# Nanobody changes at the interface with a Sporolactobacillus DUF771 protein

The target was a DUF771 domain-containing protein from Sporolactobacillus.

Target sequence: MEQDKTFWNFKDLEQHTGYKYLWLTRNILFRPEWRKKLDADNGGPVFYPRRPGQRWKFIAEPMEQFLKDNFKDLFREAG

Starting nanobody, numbered sequentially along the chain: QVQLVESGGALVQPGGSLRLSCAASGFTLSDYLTRWYRQAPGKEREWVAGMLASGRITSYEDSVKGRFTISRDDARNTVYLQMNSLKPEDTAVYYCNVFGDDDYWGQGTQVTVSS

A model of the two together, with the target as the first chain:
């Protein structure tokens, strides 16, 4: 795998994490406590779709750093 | 019949090194998040290190950062924890954990760091 896209699409996020769209949106991307840090409108790495059909975009390096910095809190034990 | 089997725990002197292994059977490790936890006597189990499915994204508890390294050998379906510069405070039973539909845990392997 060549190392560095500057931007990830959602499939890239799924491949890196091992989780699928529904899990990632429910447990991370649409959680208010994470969204306020992640949303590009607040200086974060995630461009949230604002209209139907608009695609997700992630700034790869800061998104990777966010996942590393918040790992234990983002990926809690099941049940 | 999912199994996780840890090995490599031993008695070592402070400053020493160990490599723990967690061999998985019944599923493919690289499809899932893998983690190491540890539990010292009388304490709650604490997260030590984790690796997301691609293996590119790893993370560590602050007290082990720079000393411990999580890695994976996909051909052997095994995750490792390389532990360097060991301290008495690292004494614990170490568990590997895989997240799926349910959490899966190994039996643990004892690491003791003592003069």
């Amino acid at each position: 795998m060549e190392q560095d896209k500057t931007f990830w699409n959602f499939k890239d996020l799924e491949q890196h994490t091992g989780y699928k769209y529904l899990w990632l949106t429910r447990n991370i991307l649409f959680r208010p406590e994470w969204r306020k840090k992640l949303d590009a409108d607040n200086g974060g790495p995630v461009f949230y779709p604002r209209r139907p059909g608009q695609r997700w975009k992630f700034i790869a390096e800061p998104m990777e750093q966010f996942l590393k910095d918040n790992f234990k809190d983002l990926f809690r034990e099941a049940g | 019949q999912v199994q996780l089997v840890e090995s490599g725990g031993a008695l070592v002197q402070p400053g020493g090194s160990l490599r723990l292994s967690c061999a998985a059977s019944g599923f493919t490790l690289s499809d899932y998040l893998t983690r190491w936890y540890r539990q010292a006597p009388g304490k709650e189990r604490e997260w030590v290190a984790g690796m997301l499915a691609s293996g590119r994204i790893t993370s560590y508890e602050d007290s082990v950062k720079g000393r411990f390294t999580i890695s994976r050998d996909d051909a052997r379906n095994t995750v490792y924890l390389q532990m360097n510069s060991l301290k008495p405070e690292d004494t614990a039973v170490y568990y590997c954990n895989v997240f799926g539909d349910d959490d899966y845990w190994g039996q643990g392997t004892q690491v003791t760091v003592s003069s």

All structures and changes in binding reported here were predicted, not measured.

## 1. S59->Y

The predicted effect of S59->Y was much weaker binding. In the parent, S59 of CDR2 hydrogen-bonded to the backbone of target K68 and lay against target K68 and F71. The mutant could not be placed reliably, perhaps because a ring was too bulky here, and was discarded.

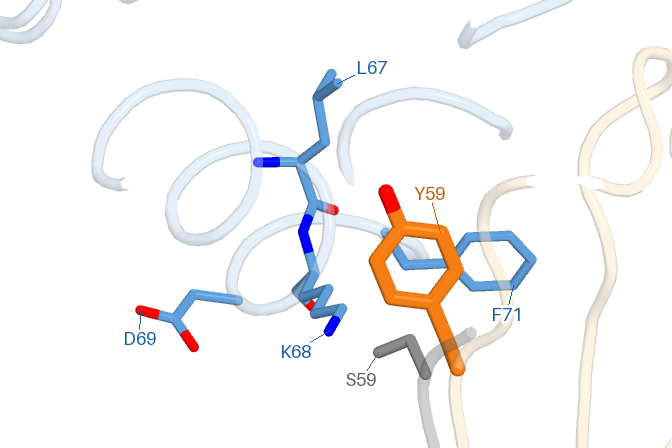
S59->Y near target L67, K68, D69 and F71, with the old side chain gray, the new one orange and target residues blue. Here and below, any dashes link polar atoms that lie close in one sampled model; some don't hold up in repeat predictions, and the text doesn't count them.

## 2. S54->W + I57->N + S59->L

What S54->W + I57->N + S59->L did, by prediction, was sharply reduce binding. These CDR2 changes removed the hydroxyls of S54, which hydrogen-bonded to target H16, and S59, and put a polar amide where I57 had met target E64 and L67. No dependable pose emerged to separate their effects, and the parent was kept.

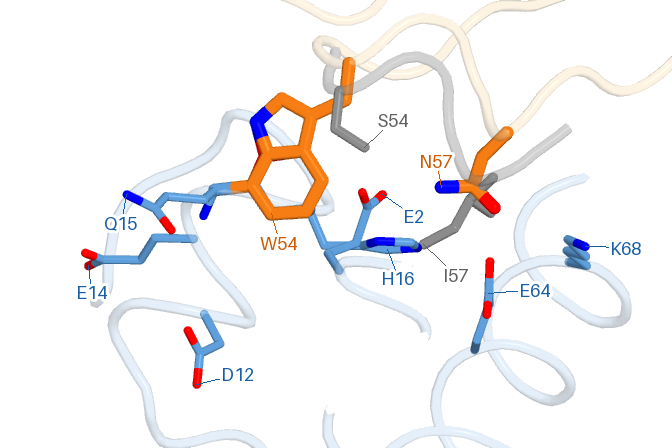
S54->W and I57->N near target Q15, H16, E64 and K68.

## 3. R56->E + S59->N

The modelled interface with R56->E + S59->N was far worse than the parent's. R56 in CDR2 had formed a salt bridge with target E64, which a glutamate would probably repel. However, the discarded mutant's pose was uncertain, and the change at 59 may also have contributed.

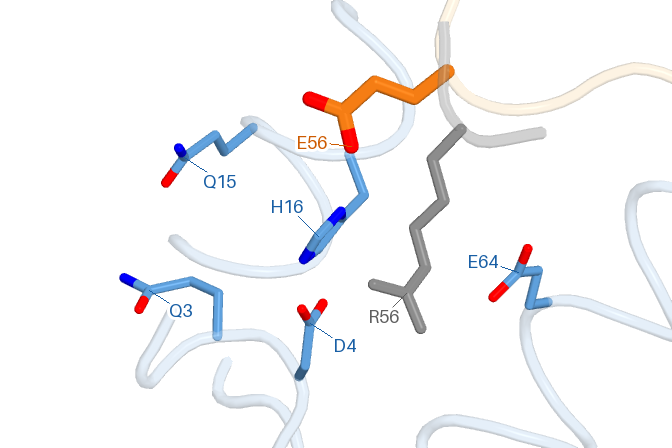
R56->E near target Q15, H16 and E64.

## 4. G50->K + A53->N + F99->S

The binder with G50->K + A53->N + F99->S was a much weaker predicted hit, and was dropped. In CDR2, G50 had grazed target F71 and A53 had skirted target H16 to G18, while F99 in CDR3 had rested on target Y19 and A78. Larger CDR2 side chains may have crowded the interface, but no reliable pose was available to confirm this.

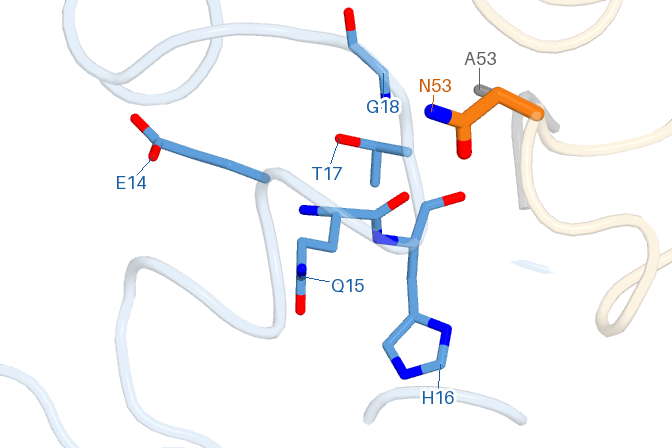
A53->N near target H16, T17 and G18, overlaid on the parent's pose.

## 5. L33->V + R35->N + L52->W

With the parent as baseline, L33->V + R35->N + L52->W greatly lowered predicted affinity. L33 and R35 in CDR1 and L52 in CDR2 had all touched target F71, and R35 had hydrogen-bonded to the backbone of target F75. Reshaping them together plausibly spoiled the fit to this aromatic patch. The mutant had no convincing pose and was rejected.

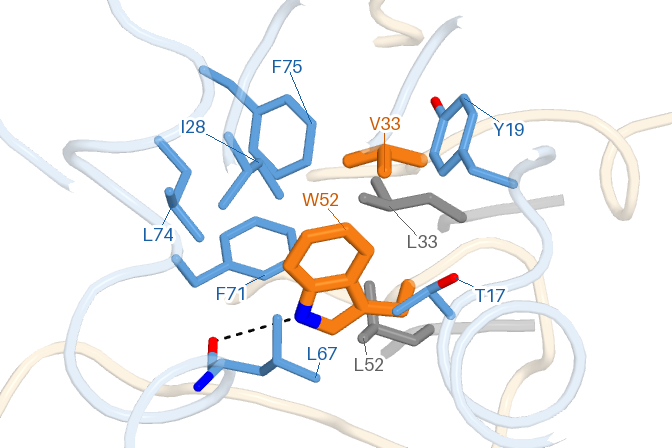
L52->W and L33->V near target T17, Y19, F71 and F75.

## 6. F99->V

The predicted effect of F99->V was stronger binding. The CDR3 phenylalanine had packed against target Y19 and A78, whereas valine only brushed Y19, and binder R35 also lost contact with target F71. These losses did not explain the gain, although the large ring was evidently dispensable. This mutant became the parent.

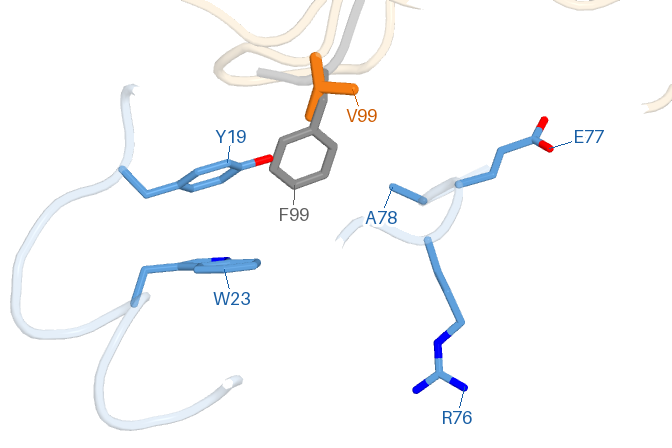
F99->V near target Y19, E77 and A78.

## 7. R35->H + L52->Y

R35->H + L52->Y was predicted to reduce binding greatly, so the parent stayed. Binder H35 lay against target F71 and F75 but lacked arginine's hydrogen bond to the F75 backbone. Binder Y52 kept leucine's contacts and added packing and a hydrogen bond at target L67. The added contacts apparently could not offset the loss of arginine's reach or the strain of fitting larger rings.

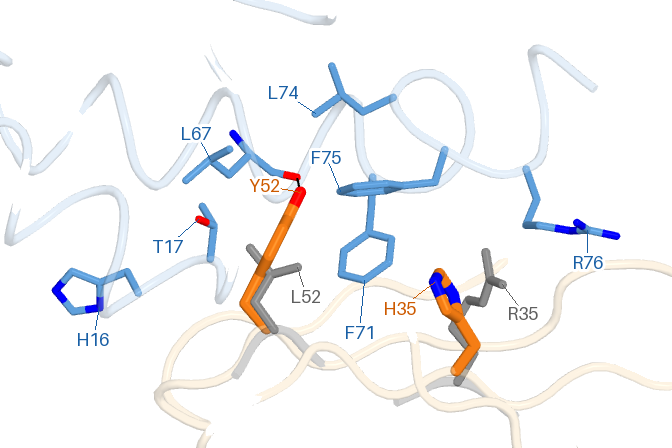
L52->Y and R35->H near target T17, L67, F71 and F75.

## 8. S54->D + D103->H

The computed interface with S54->D + D103->H was better than the parent's, and both changes were carried forward. Binder D54 retained most of serine's hydrogen bonding to target H16. In CDR3, H103 kept the bond to the target A78 backbone while its packing shifted to target G79. Removing a negative charge near target E77 may have helped, but neither change was tested alone.

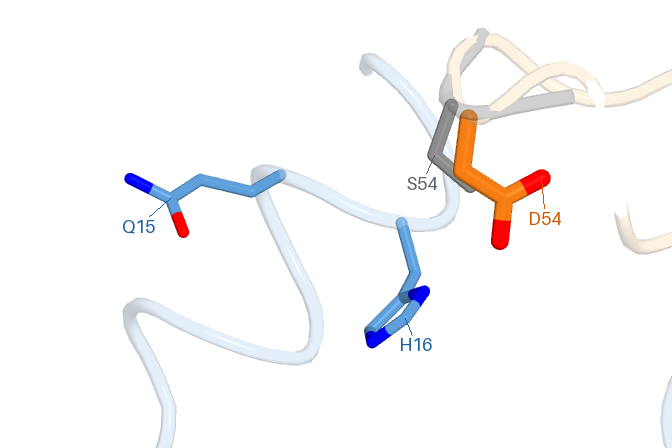
S54->D near target Q15 and H16.

## 9. D31->H + L52->M + D54->V

The binder with D31->H + L52->M + D54->V was a far weaker predicted hit and was set aside. Position 31 in CDR1 remained peripheral to target G18, and binder M52 added contact with target H16. Binder V54 kept the backbone pairing with H16 but could not hydrogen-bond through its side chain. Binder R35 and H103 also lost bonds to the backbone of target R76 and A78, respectively, suggesting that new packing did not replace polar contacts.

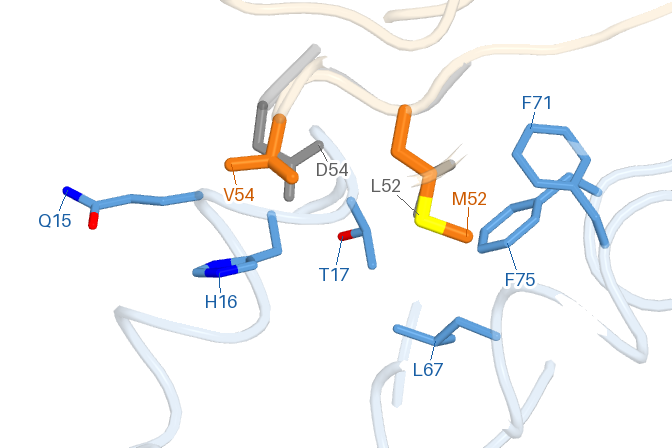
L52->M and D54->V near target H16, T17, F71 and F75.

## 10. L33->Y + R35->F + L52->T

Relative to the parent, L33->Y + R35->F + L52->T lowered predicted affinity severely. The leucines had covered target F71 and F75, and R35 had bonded to the backbone of target F75 and R76, which a phenylalanine side chain cannot do. Without a trustworthy pose, the cause remained unresolved, and the mutant was discarded.

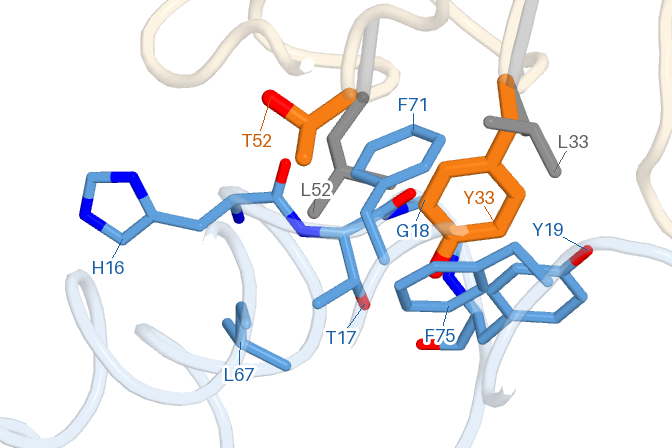
L33->Y and L52->T near target T17, Y19, F71 and F75, overlaid on the parent's pose.

## 11. D31->E + L52->V + D54->T

The computed effect of D31->E + L52->V + D54->T was much weaker binding, leaving the parent in place. Binder E31 still only grazed target G18. The shorter V52 touched target H16 and T17 but no longer reached L67, F71 or F75. Binder T54 lost the backbone pairing with H16, and R35 its bond to target R76. Both hydrophobic and polar losses probably contributed.

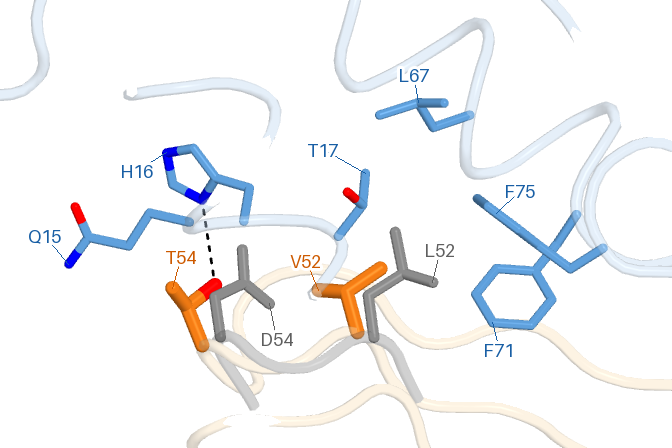
L52->V and D54->T near target H16, T17, L67, F71 and F75.

## 12. L52->V + S59->L

In the model, L52->V + S59->L reduced binding sharply. It shortened the side chain facing the target's aromatic patch and replaced the serine bonded to target K68 with a nonpolar residue. Either could have been responsible, as the mutant had no reliable pose. Neither was retained.

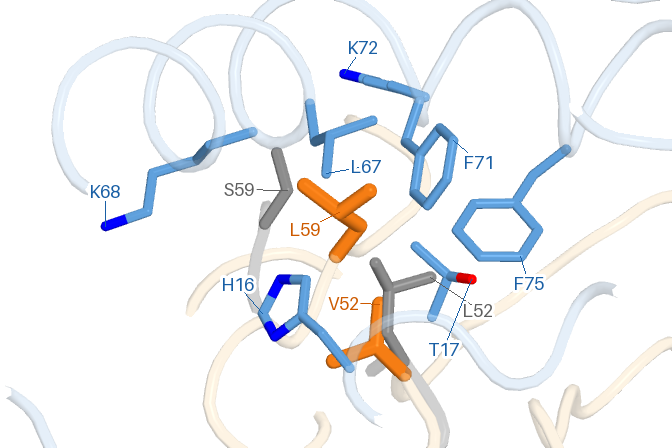
L52->V and S59->L near target L67, K68, F71 and F75.

## 13. R35->T + D54->N + T58->Q

The predicted interface with R35->T + D54->N + T58->Q was far worse, and the parent was kept. In CDR2, N54 preserved aspartate's contacts with target H16, and Q58 stayed marginal to target K68 and F71. Binder T35 lost arginine's bonds to target F75 and R76 and made no lasting contact, making it the likeliest cause, though it was not isolated.

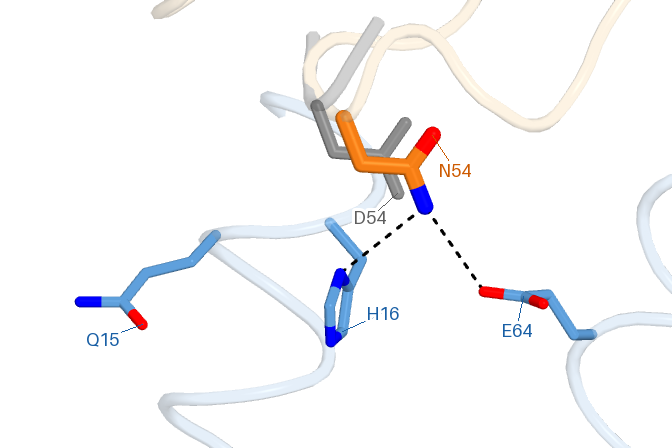
D54->N near target Q15, H16 and E64.

## 14. T58->I

The binder with T58->I was a predicted hit comparable to the parent, and was not adopted. Threonine had only brushed target K68, and isoleucine added just a glancing contact with target F71. The position seemed too peripheral for its polarity to matter.

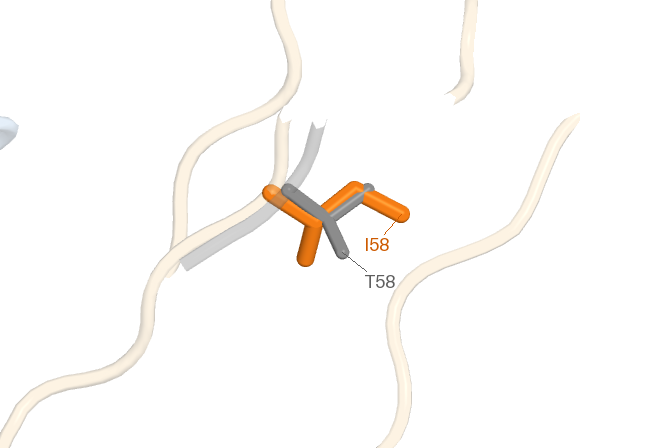
T58->I, with no target residue close enough to be drawn.

## 15. L33->H + S59->D + D102->S

Against the parent, L33->H + S59->D + D102->S raised predicted affinity, and all three were carried forward. Binder H33 gave up contact with target F71 but gained a hydrogen bond to target Y19. Binder D59 exchanged the bond to target K68 for a salt bridge with target K72, which the earlier uncharged replacements could not have formed. Position 102 in CDR3 made no lasting contact before or after, while binder R35 gained a bond to target A78. The new polar pairings plausibly shared the credit.

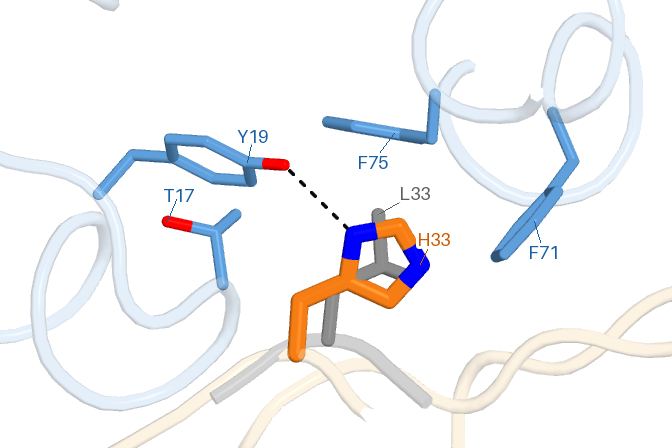
L33->H near target T17, Y19, F71 and F75.

## 16. H33->I

The predicted effect of H33->I was weaker binding, so histidine was retained. Isoleucine packed against target T17 and Y19 but lost the hydrogen bond to Y19 and the contact with target F75. Binder H103 also lost its bond to the target G79 backbone. This single change suggested that histidine's polar ring suited the site better than a branched hydrocarbon.

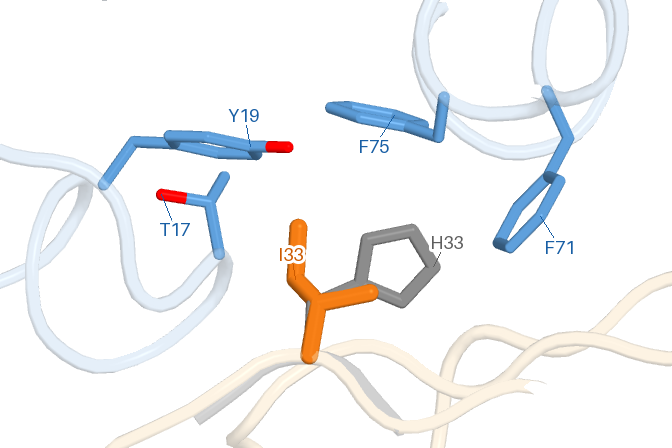
H33->I near target T17, Y19, F71 and F75.

## Final design and target preferences

The best design was mutant 15, carrying L33->H + S54->D + S59->D + F99->V + D102->S + D103->H. It had a confidently modelled interface and was predicted to bind far better than the starting nanobody.

Final sequence: QVQLVESGGALVQPGGSLRLSCAASGFTLSDYHTRWYRQAPGKEREWVAGMLADGRITDYEDSVKGRFTISRDDARNTVYLQMNSLKPEDTAVYYCNVVGDSHYWGQGTQVTVSS

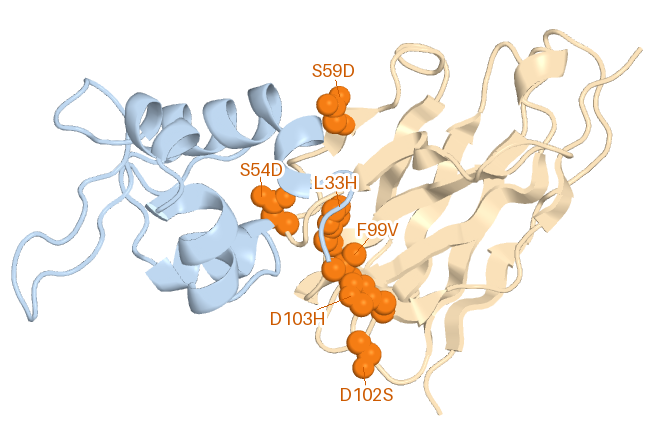
The final complex, with the target pale blue, the binder pale orange and side chains that differ from the start as orange spheres.

The predictions favored hydrophobic cover of target F71 and F75, supplied by binder L52 with W47 and I57 also on F71, and polar partners around it. Binder H33 hydrogen-bonded to target Y19, while R35, Y37 and H103 engaged the backbone of the target's R76 to G79 tail. Binder A53 and D54 paired with the backbone at target H16, where a small polar residue at 54 appeared suitable. Charges were complementary, with binder R56 opposite target E64 and binder D59 and D62 opposite target K72. At binder position 99, valine was preferred to phenylalanine.

The predictions argued against isoleucine at binder position 33, bulky uncharged residues at 59 and a negative charge at 56. Every mutant that replaced R35 or L52 also fared far worse, so keeping both was favored. Apart from H33->I and S59->Y, however, these cautions rested on combined changes.